Designing a small binder against mitochondrial ribosomal protein mL53

A phenylalanine sits beside a proline in a loop of the target, the large ribosomal subunit protein mL53 from Taphrinales. Nearby lie a helix bearing positive charges and a strand that runs into another loop. The binder is a 67-residue miniprotein with three helices. All structures and binding outcomes here are computed, and none has been measured in a laboratory.

Target sequence: MLLTKYLSAVSASFSPFARSSKSARLFLTLLVKETARQANPTKITTQLLPLQRFIQGSPPVASGLLKVTYKDGKVMELDCSGKPINSVVEMVNTHSKTLQLKEQTS

Starting binder: QMLLLMFLNFLDKIDKEGVRTPDEAERMFEEFVKEVADAMKSRPEEAKEMRKLMEQFREFIEEWKSL

The predicted pose of the binder on its target:
């Protein structure tokens, strides 16, 4: 389960058709649903990457990018390329769980 | 952020249907534009961001057609 309580902002960049950016797209879907369900205001910014980044024959370029800003000011920048959605969720949740523990023990 | 969810569901539909041509994607996008129009009228604050995403998707399709 994605914890949204400790997220202040999420910015996502992905391609609509690149398989390598599917996890970023799926993370956004989960983020939108969970912010509504948990009633947590998180600023969500999204942009689509242009086709030209993926057709020039270059080595794999980051094609699913997340920038996560937590309420304590920590910023995590994550390249979701090649990562399953569950791994992305766990990586984002790690710091949120630390903040949750701090809140419970204060 | 109902409009963003509608757009993400649209992209998921394209992915699941295995869309492989820009003309097919454009047809589905035009249907999405009609489906989202009423929701955009009732959500003007969300509509600004949705219009930007829709413009970016159109630009993607036009690049694809030029291949």
């Amino acid at each position: 389960m994605l914890l949204t309580k400790y997220l202040s902002a999420v910015s996502a960049s992905f391609s609509p058709f690149a398989r390598s950016s599917k996890s970023a797209r799926l993370f956004l879907t989960l983020l939108v649903k969970e912010t509504a369900r948990q009633a947590n205001p998180t600023k969500i910014t999204t942009q689509l990457l242009p086709l030209q980044r993926f057709i020039q024959g270059s080595p794999p370029v980051a094609s699913g990018l997340l920038k996560v800003t937590y309420k304590d000011g920590k910023v995590m920048e994550l390249d979701c390329s090649g990562k399953p959605i569950n791994s992305v969720v766990e990586m984002v949740n790690t710091h949120s769980k630390t903040l949750q523990l701090k809140e419970q023990t204060s | 952020q109902m409009l963003l969810l509608m757009f993400l569901n649209f992209l998921d539909k394209i992915d699941k249907e295995g869309v492989r041509t820009p003309d097919e994607a454009e047809r589905m996008f035009e249907e999405f534009v009609k489906e989202v129009a009423d929701a955009m009228k009732s959500r003007p604050e969300e509509a600004k961001e949705m219009r930007k995403l829709m413009e970016q998707f159109r630009e993607f399709i036009e690049e694809w057609k030029s291949l």

In the starting model, binder helix 1 lies along the target's charged helix, while helix 3 covers the phenylalanine, F17, and the stretch from T46 to L51. Every replacement is made in the binder, and each mutant is compared with the running best, initially the starting design.

What does reversing a charge in helix 3 with K48→E do? Result: predicted binding is about the same. Neither side chain keeps steady contact with the target, which probably explains the indifference. K48 stays.

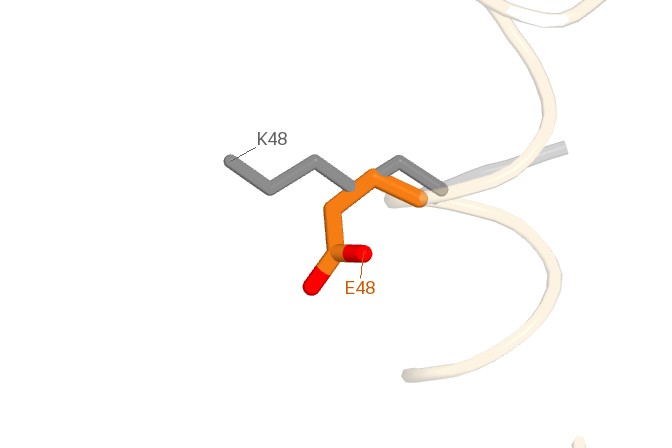
K48→E, with no target residue near enough to draw; close-ups show old side chains in gray, new ones in orange and target residues in blue. In every panel, a dashed line is a polar contact in that particular model; the text follows the consensus of the predictions, so the two can differ.

How does F60→N, trading an aromatic ring for a small amide in helix 3, fare? Result: predicted binding is far stronger. The ring lay against target P16, F17, P50 and L51. Asparagine still touches P16 and F17 and adds hydrogen bonds to the backbone of target L49 and L51, while binder L53 gains contact with target Q47 and L48. The loop's backbone seems to want a polar partner, which a phenyl ring cannot be. This mutant becomes the running best.

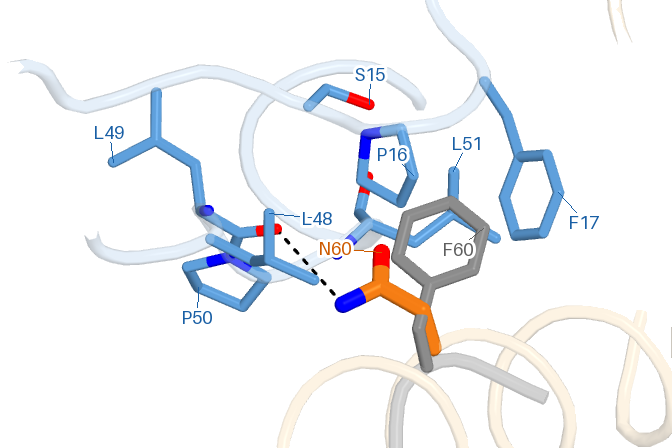
F60→N beside target P16, F17 and L48 to L51.

What about Q56→E, a turn earlier in that helix? Result: predicted binding hardly moves. Glutamate, like glutamine, touches target L48 and hydrogen-bonds to its backbone, though both it and binder L53 lose contact with target Q47. The retained bond may be what counts, and Q56 stays.

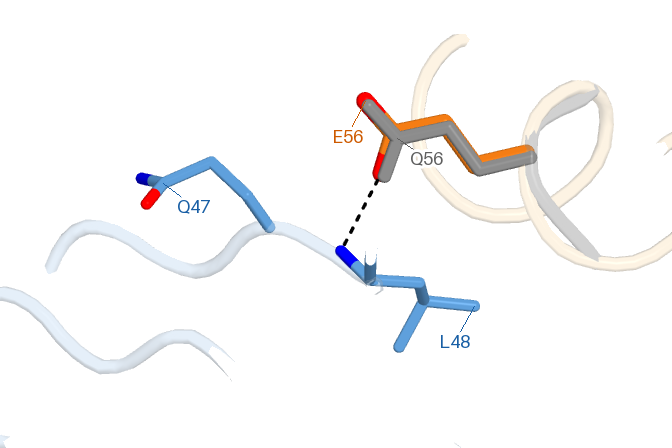
Q56→E beside target Q47 and L48.

What happens with E63→P, near the end of helix 3? Result: the model predicts weaker binding. Glutamate rested against target L51 and hydrogen-bonded to its backbone. Proline only grazes L51, and binder L53 loses target Q47. The missing bond and proline's tendency to distort helices are both plausible causes, and E63 is kept.

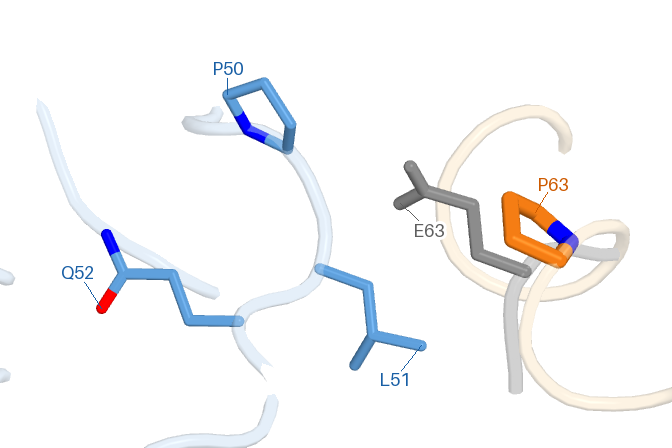
E63→P beside target P50, L51 and Q52.

Does lengthening an acid in helix 1 with D12→E matter? Result: predicted binding is stronger. Aspartate formed a salt bridge with target R25, whereas glutamate pairs with both K22 and R25. The extra methylene group probably supplies the reach. E12 joins N60 in the running best.

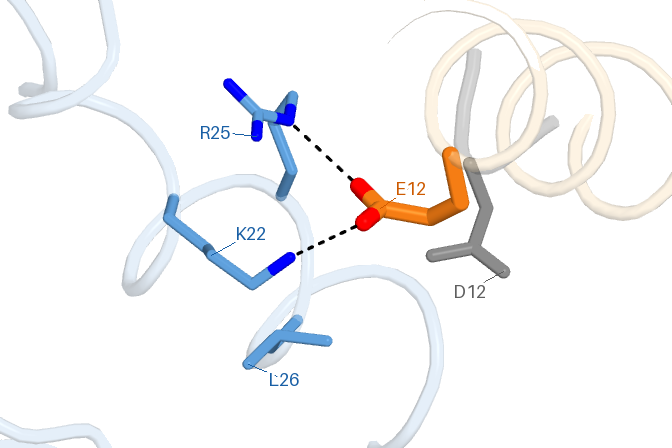
D12→E beside target K22, R25 and L26.

How does Q56→E behave with E12 in place? Result: binding is predicted to be weaker. Glutamate again keeps the bond to target L48 and gives up Q47. Binder K52 gains a hydrogen bond to the backbone of target T46, but binder E12 loses its salt bridge to target K22. That distant loss may explain the difference from before. Q56 remains.

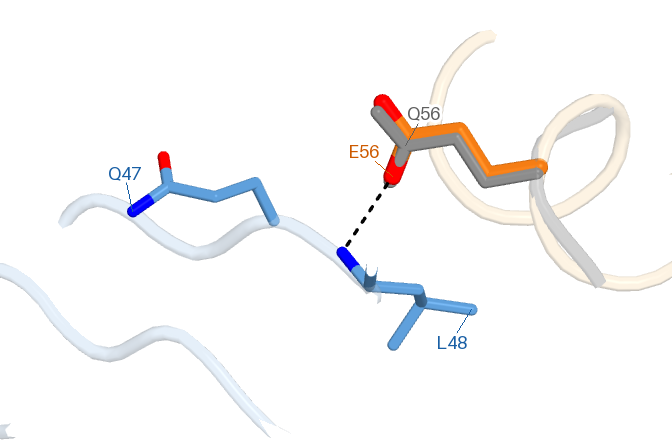
Q56→E in the E12 design, with target Q47 and L48.

What follows from F57→M in helix 3? Result: predicted binding is essentially unchanged. Methionine meets the same target residues as the ring, P16, F17 and L48, and binder L11 now touches target P16. A flexible nonpolar chain apparently fills this space about as well, and F57 is retained.

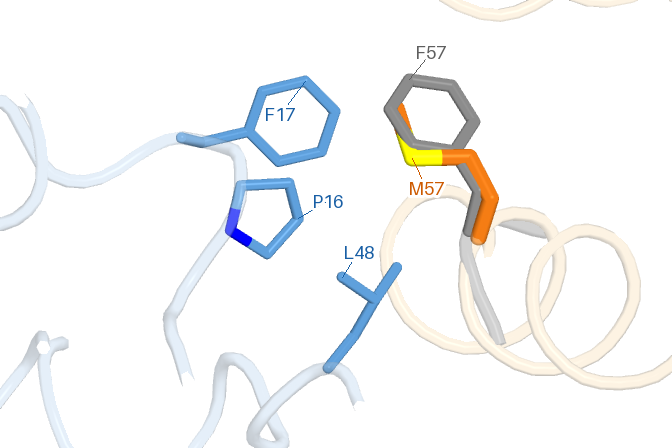
F57→M beside target P16, F17 and L48.

What of A25→L in helix 2, together with Q56→M and N60→F? Result: predicted binding is much weaker. Leucine touches target F17 as alanine did, but the new residues at 56 and 60 keep only nonpolar contacts, forfeiting hydrogen bonds to the backbone of target L48, L49 and L51. The salt bridge from binder E12 to target K22 also goes. Undoing the earlier gain at 60 is a likely contributor, though the effects cannot be separated. None is kept.

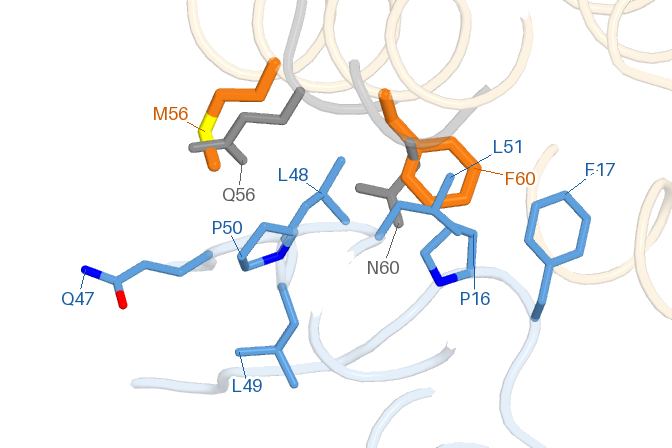
N60→F and Q56→M beside target P16, F17 and Q47 to L51.

How does K48→E do on the present running best? Result: the prediction stays level. The position still has no lasting contact with the target, and lysine stays.

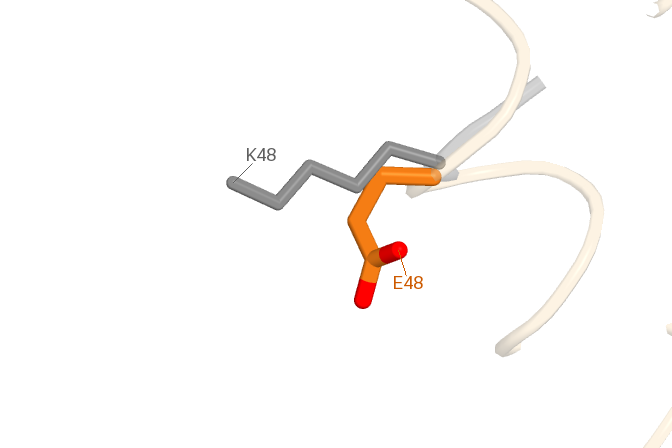
K48→E, with no target residue close enough to appear.

What do L11→D and E12→W in helix 1 do alongside Q56→E? Result: predicted binding weakens sharply. Leucine's contacts with target F14 and R25 give way to a salt bridge with R25. Tryptophan leans on target K22 but cannot replace glutamate's salt bridges, and binder D15 also loses its pairing with K22. E56 again lacks target Q47. Disrupting nonpolar contact and charge pairing together probably costs more than the new bridge returns. The mutant is dropped.

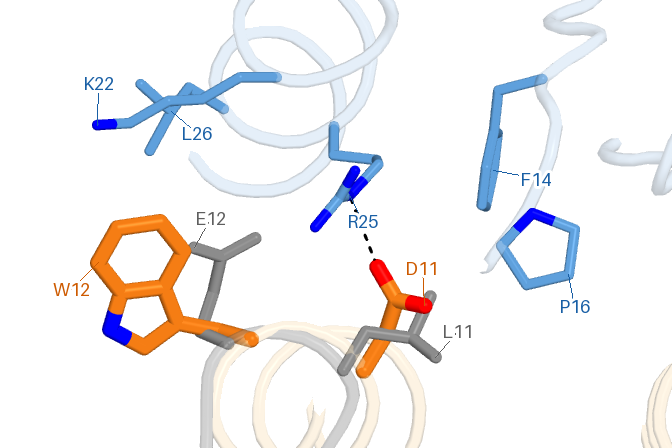
L11→D and E12→W beside target F14, P16, K22 and R25.

Does L67→I, at the binder's tail, make a difference? Result: predicted binding is comparable. Either isomer only brushes target L51, so its branching seems unimportant. Leucine stays.

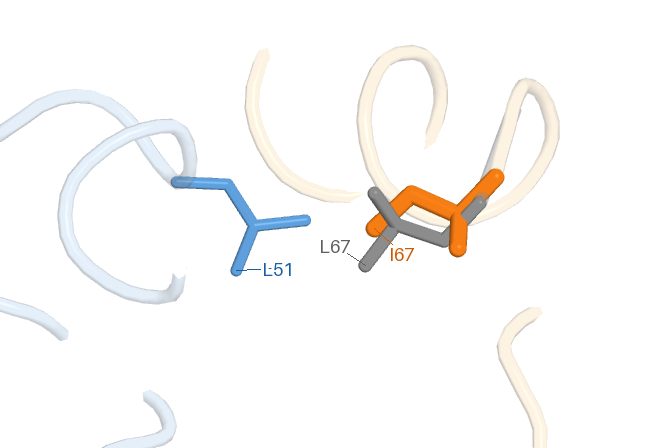
L67→I beside target L51.

How do L11→V, D23→E in helix 2 and E59→N in helix 3 fare together? Result: stronger binding is predicted. The smaller valine touches target P16 instead of F14 and R25. Binder L8 takes up target F14 and leaves T29, and binder D15 adds a salt bridge to target R19. Positions 23 and 59 make no persistent target contact before or after. Valine may let helix 1 settle differently, but no mutant isolates it. All three enter the running best.

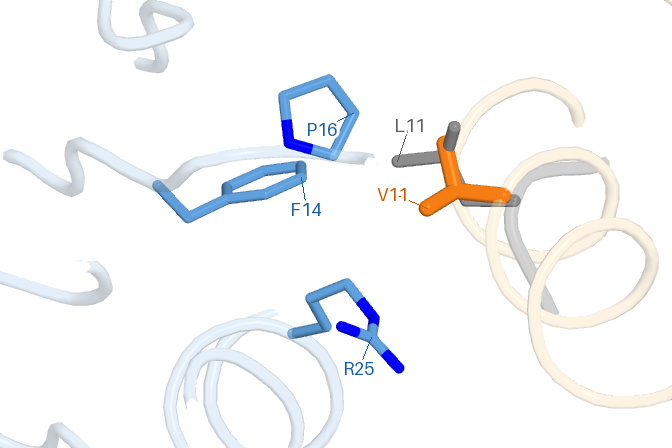
L11→V beside target F14, P16 and R25.

What comes of combining E12→D, L53→Y and E63→D? Result: predicted binding is far weaker. The shorter acids lose, respectively, the salt bridge to target K22 and the hydrogen bond to the backbone of target L51. Leucine spanned target T46, Q47 and L48 on the strand, while tyrosine touches only T46. Lost reach and a poorer fit could each contribute, and all three are discarded.

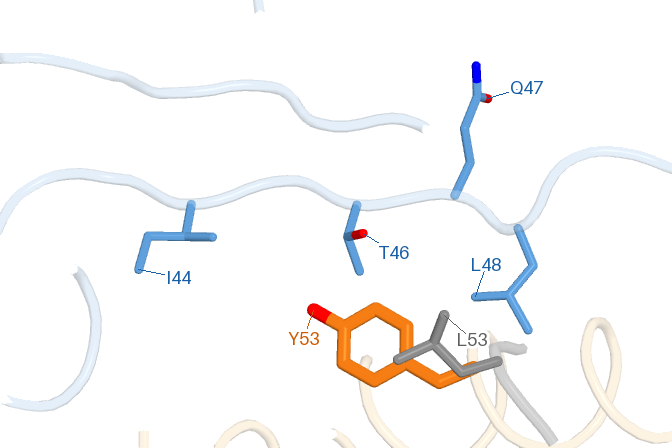
L53→Y beside target I44, T46, Q47 and L48.

What does Q56→E do now that V11 is present? Result: there is little change in predicted binding. The bond to the backbone of target L48 survives and the Q47 contact goes, with nothing lost elsewhere. This fits the idea that the earlier weakening involved target K22. Q56 stays.

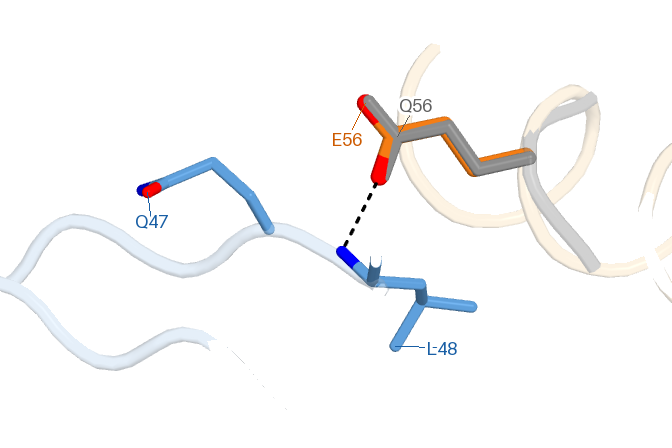
Q56→E in the V11 design, with target Q47 and L48.

What about L4→A in helix 1, with N60→G and L67→I? Result: predicted binding falls steeply. Leucine 4 lay against target V32 and T46, whereas alanine scarcely reaches V32. Glycine loses the hydrogen bonds to target L49 and L51, and isoleucine keeps target L51 but not R53. Binder I14, A25 and I61 all lose target F17, suggesting a broad loosening that cannot be pinned on one replacement. None is carried forward.

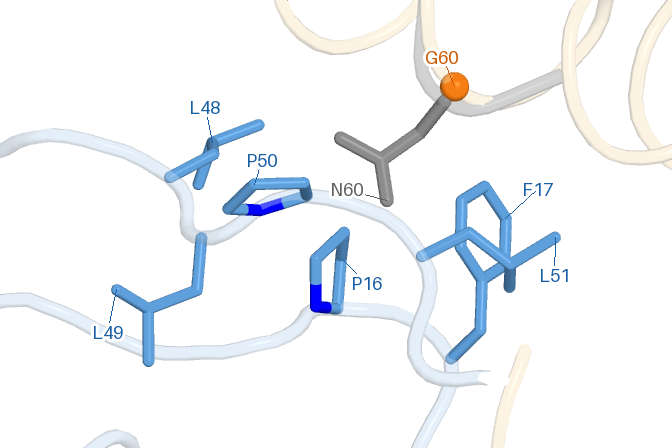
N60→G beside target P16, F17 and L48 to L51.

How does a polar tail residue, L67→Q, fare? Result: predicted binding holds roughly steady. Glutamine keeps contact with target L51 and gives up R53, which suggests that the tail contributes little. L67 remains.

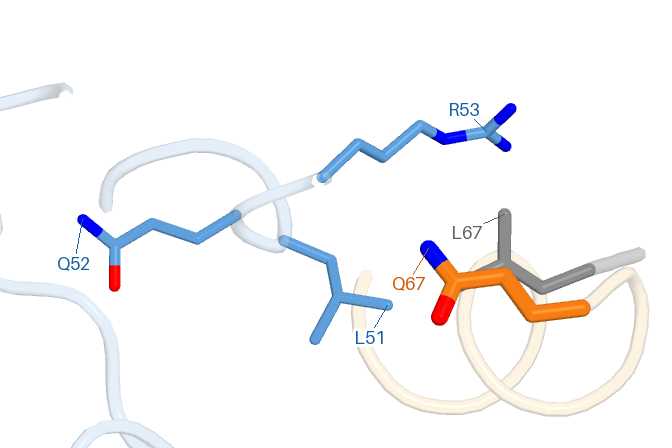
L67→Q beside target L51, Q52 and R53.

What happens with D15→N in helix 1, A25→Y and N60→S? Result: much weaker binding is predicted. Neutral N15 trades salt bridges with target R19, K22 and R25 for a hydrogen bond to the backbone of target P16, and binder E12 loses target K22. Tyrosine still touches target F17. So does serine, but it appears too short to bond to target L49 and L51. Both polar networks suffer, so the blame cannot be divided. The mutant is set aside.

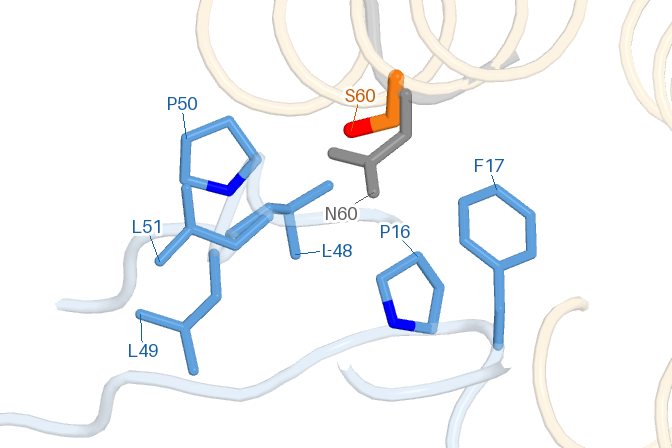
N60→S beside target P16, F17 and L48 to L51.

The best design overall carries L11→V, D12→E, D23→E, E59→N and F60→N. Its interface is modelled with confidence, and its predicted binding is far stronger than that of the start.

Final binder: QMLLLMFLNFVEKIDKEGVRTPEEAERMFEEFVKEVADAMKSRPEEAKEMRKLMEQFRNNIEEWKSL

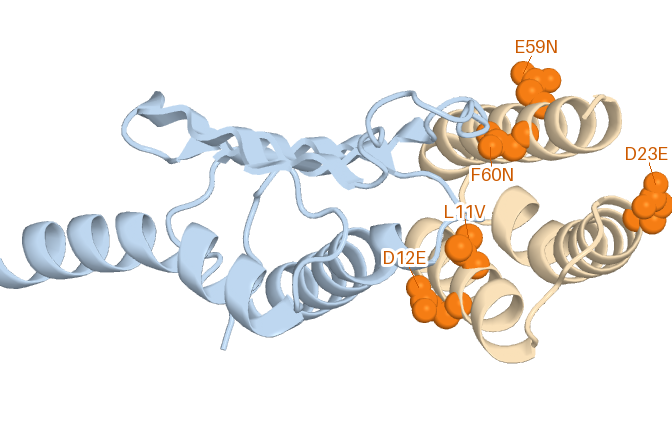
The final complex, with the target in pale blue, the binder in pale orange and side chains that differ from the start as orange spheres.

What does this target want? The predictions favor polar partners for the backbone of target L48, L49 and L51: above all asparagine at binder position 60, supported by glutamine at 56 and glutamate at 63. Facing target R19, K22 and R25, they favor acids, with the longer glutamate at 12 and aspartate at 15.

Nonpolar contacts complete the modelled interface. Binder V11, I14, A25, F57, I61 and W64 surround target P16 and F17, with methionine also acceptable at 57, while leucines at 4, 8 and 53 cover the neighboring helix and strands. Positions 48 and 67 tolerate the replacements tried.

The predictions argue against phenylalanine at 60, proline at 63 and aspartate at 12, and glutamate at 56 offers no gain. Less certainly, since they were seen only in combinations, they discourage glycine or serine at 60, a charge at 11, tyrosine at 53 and removing the acid at 12 or 15.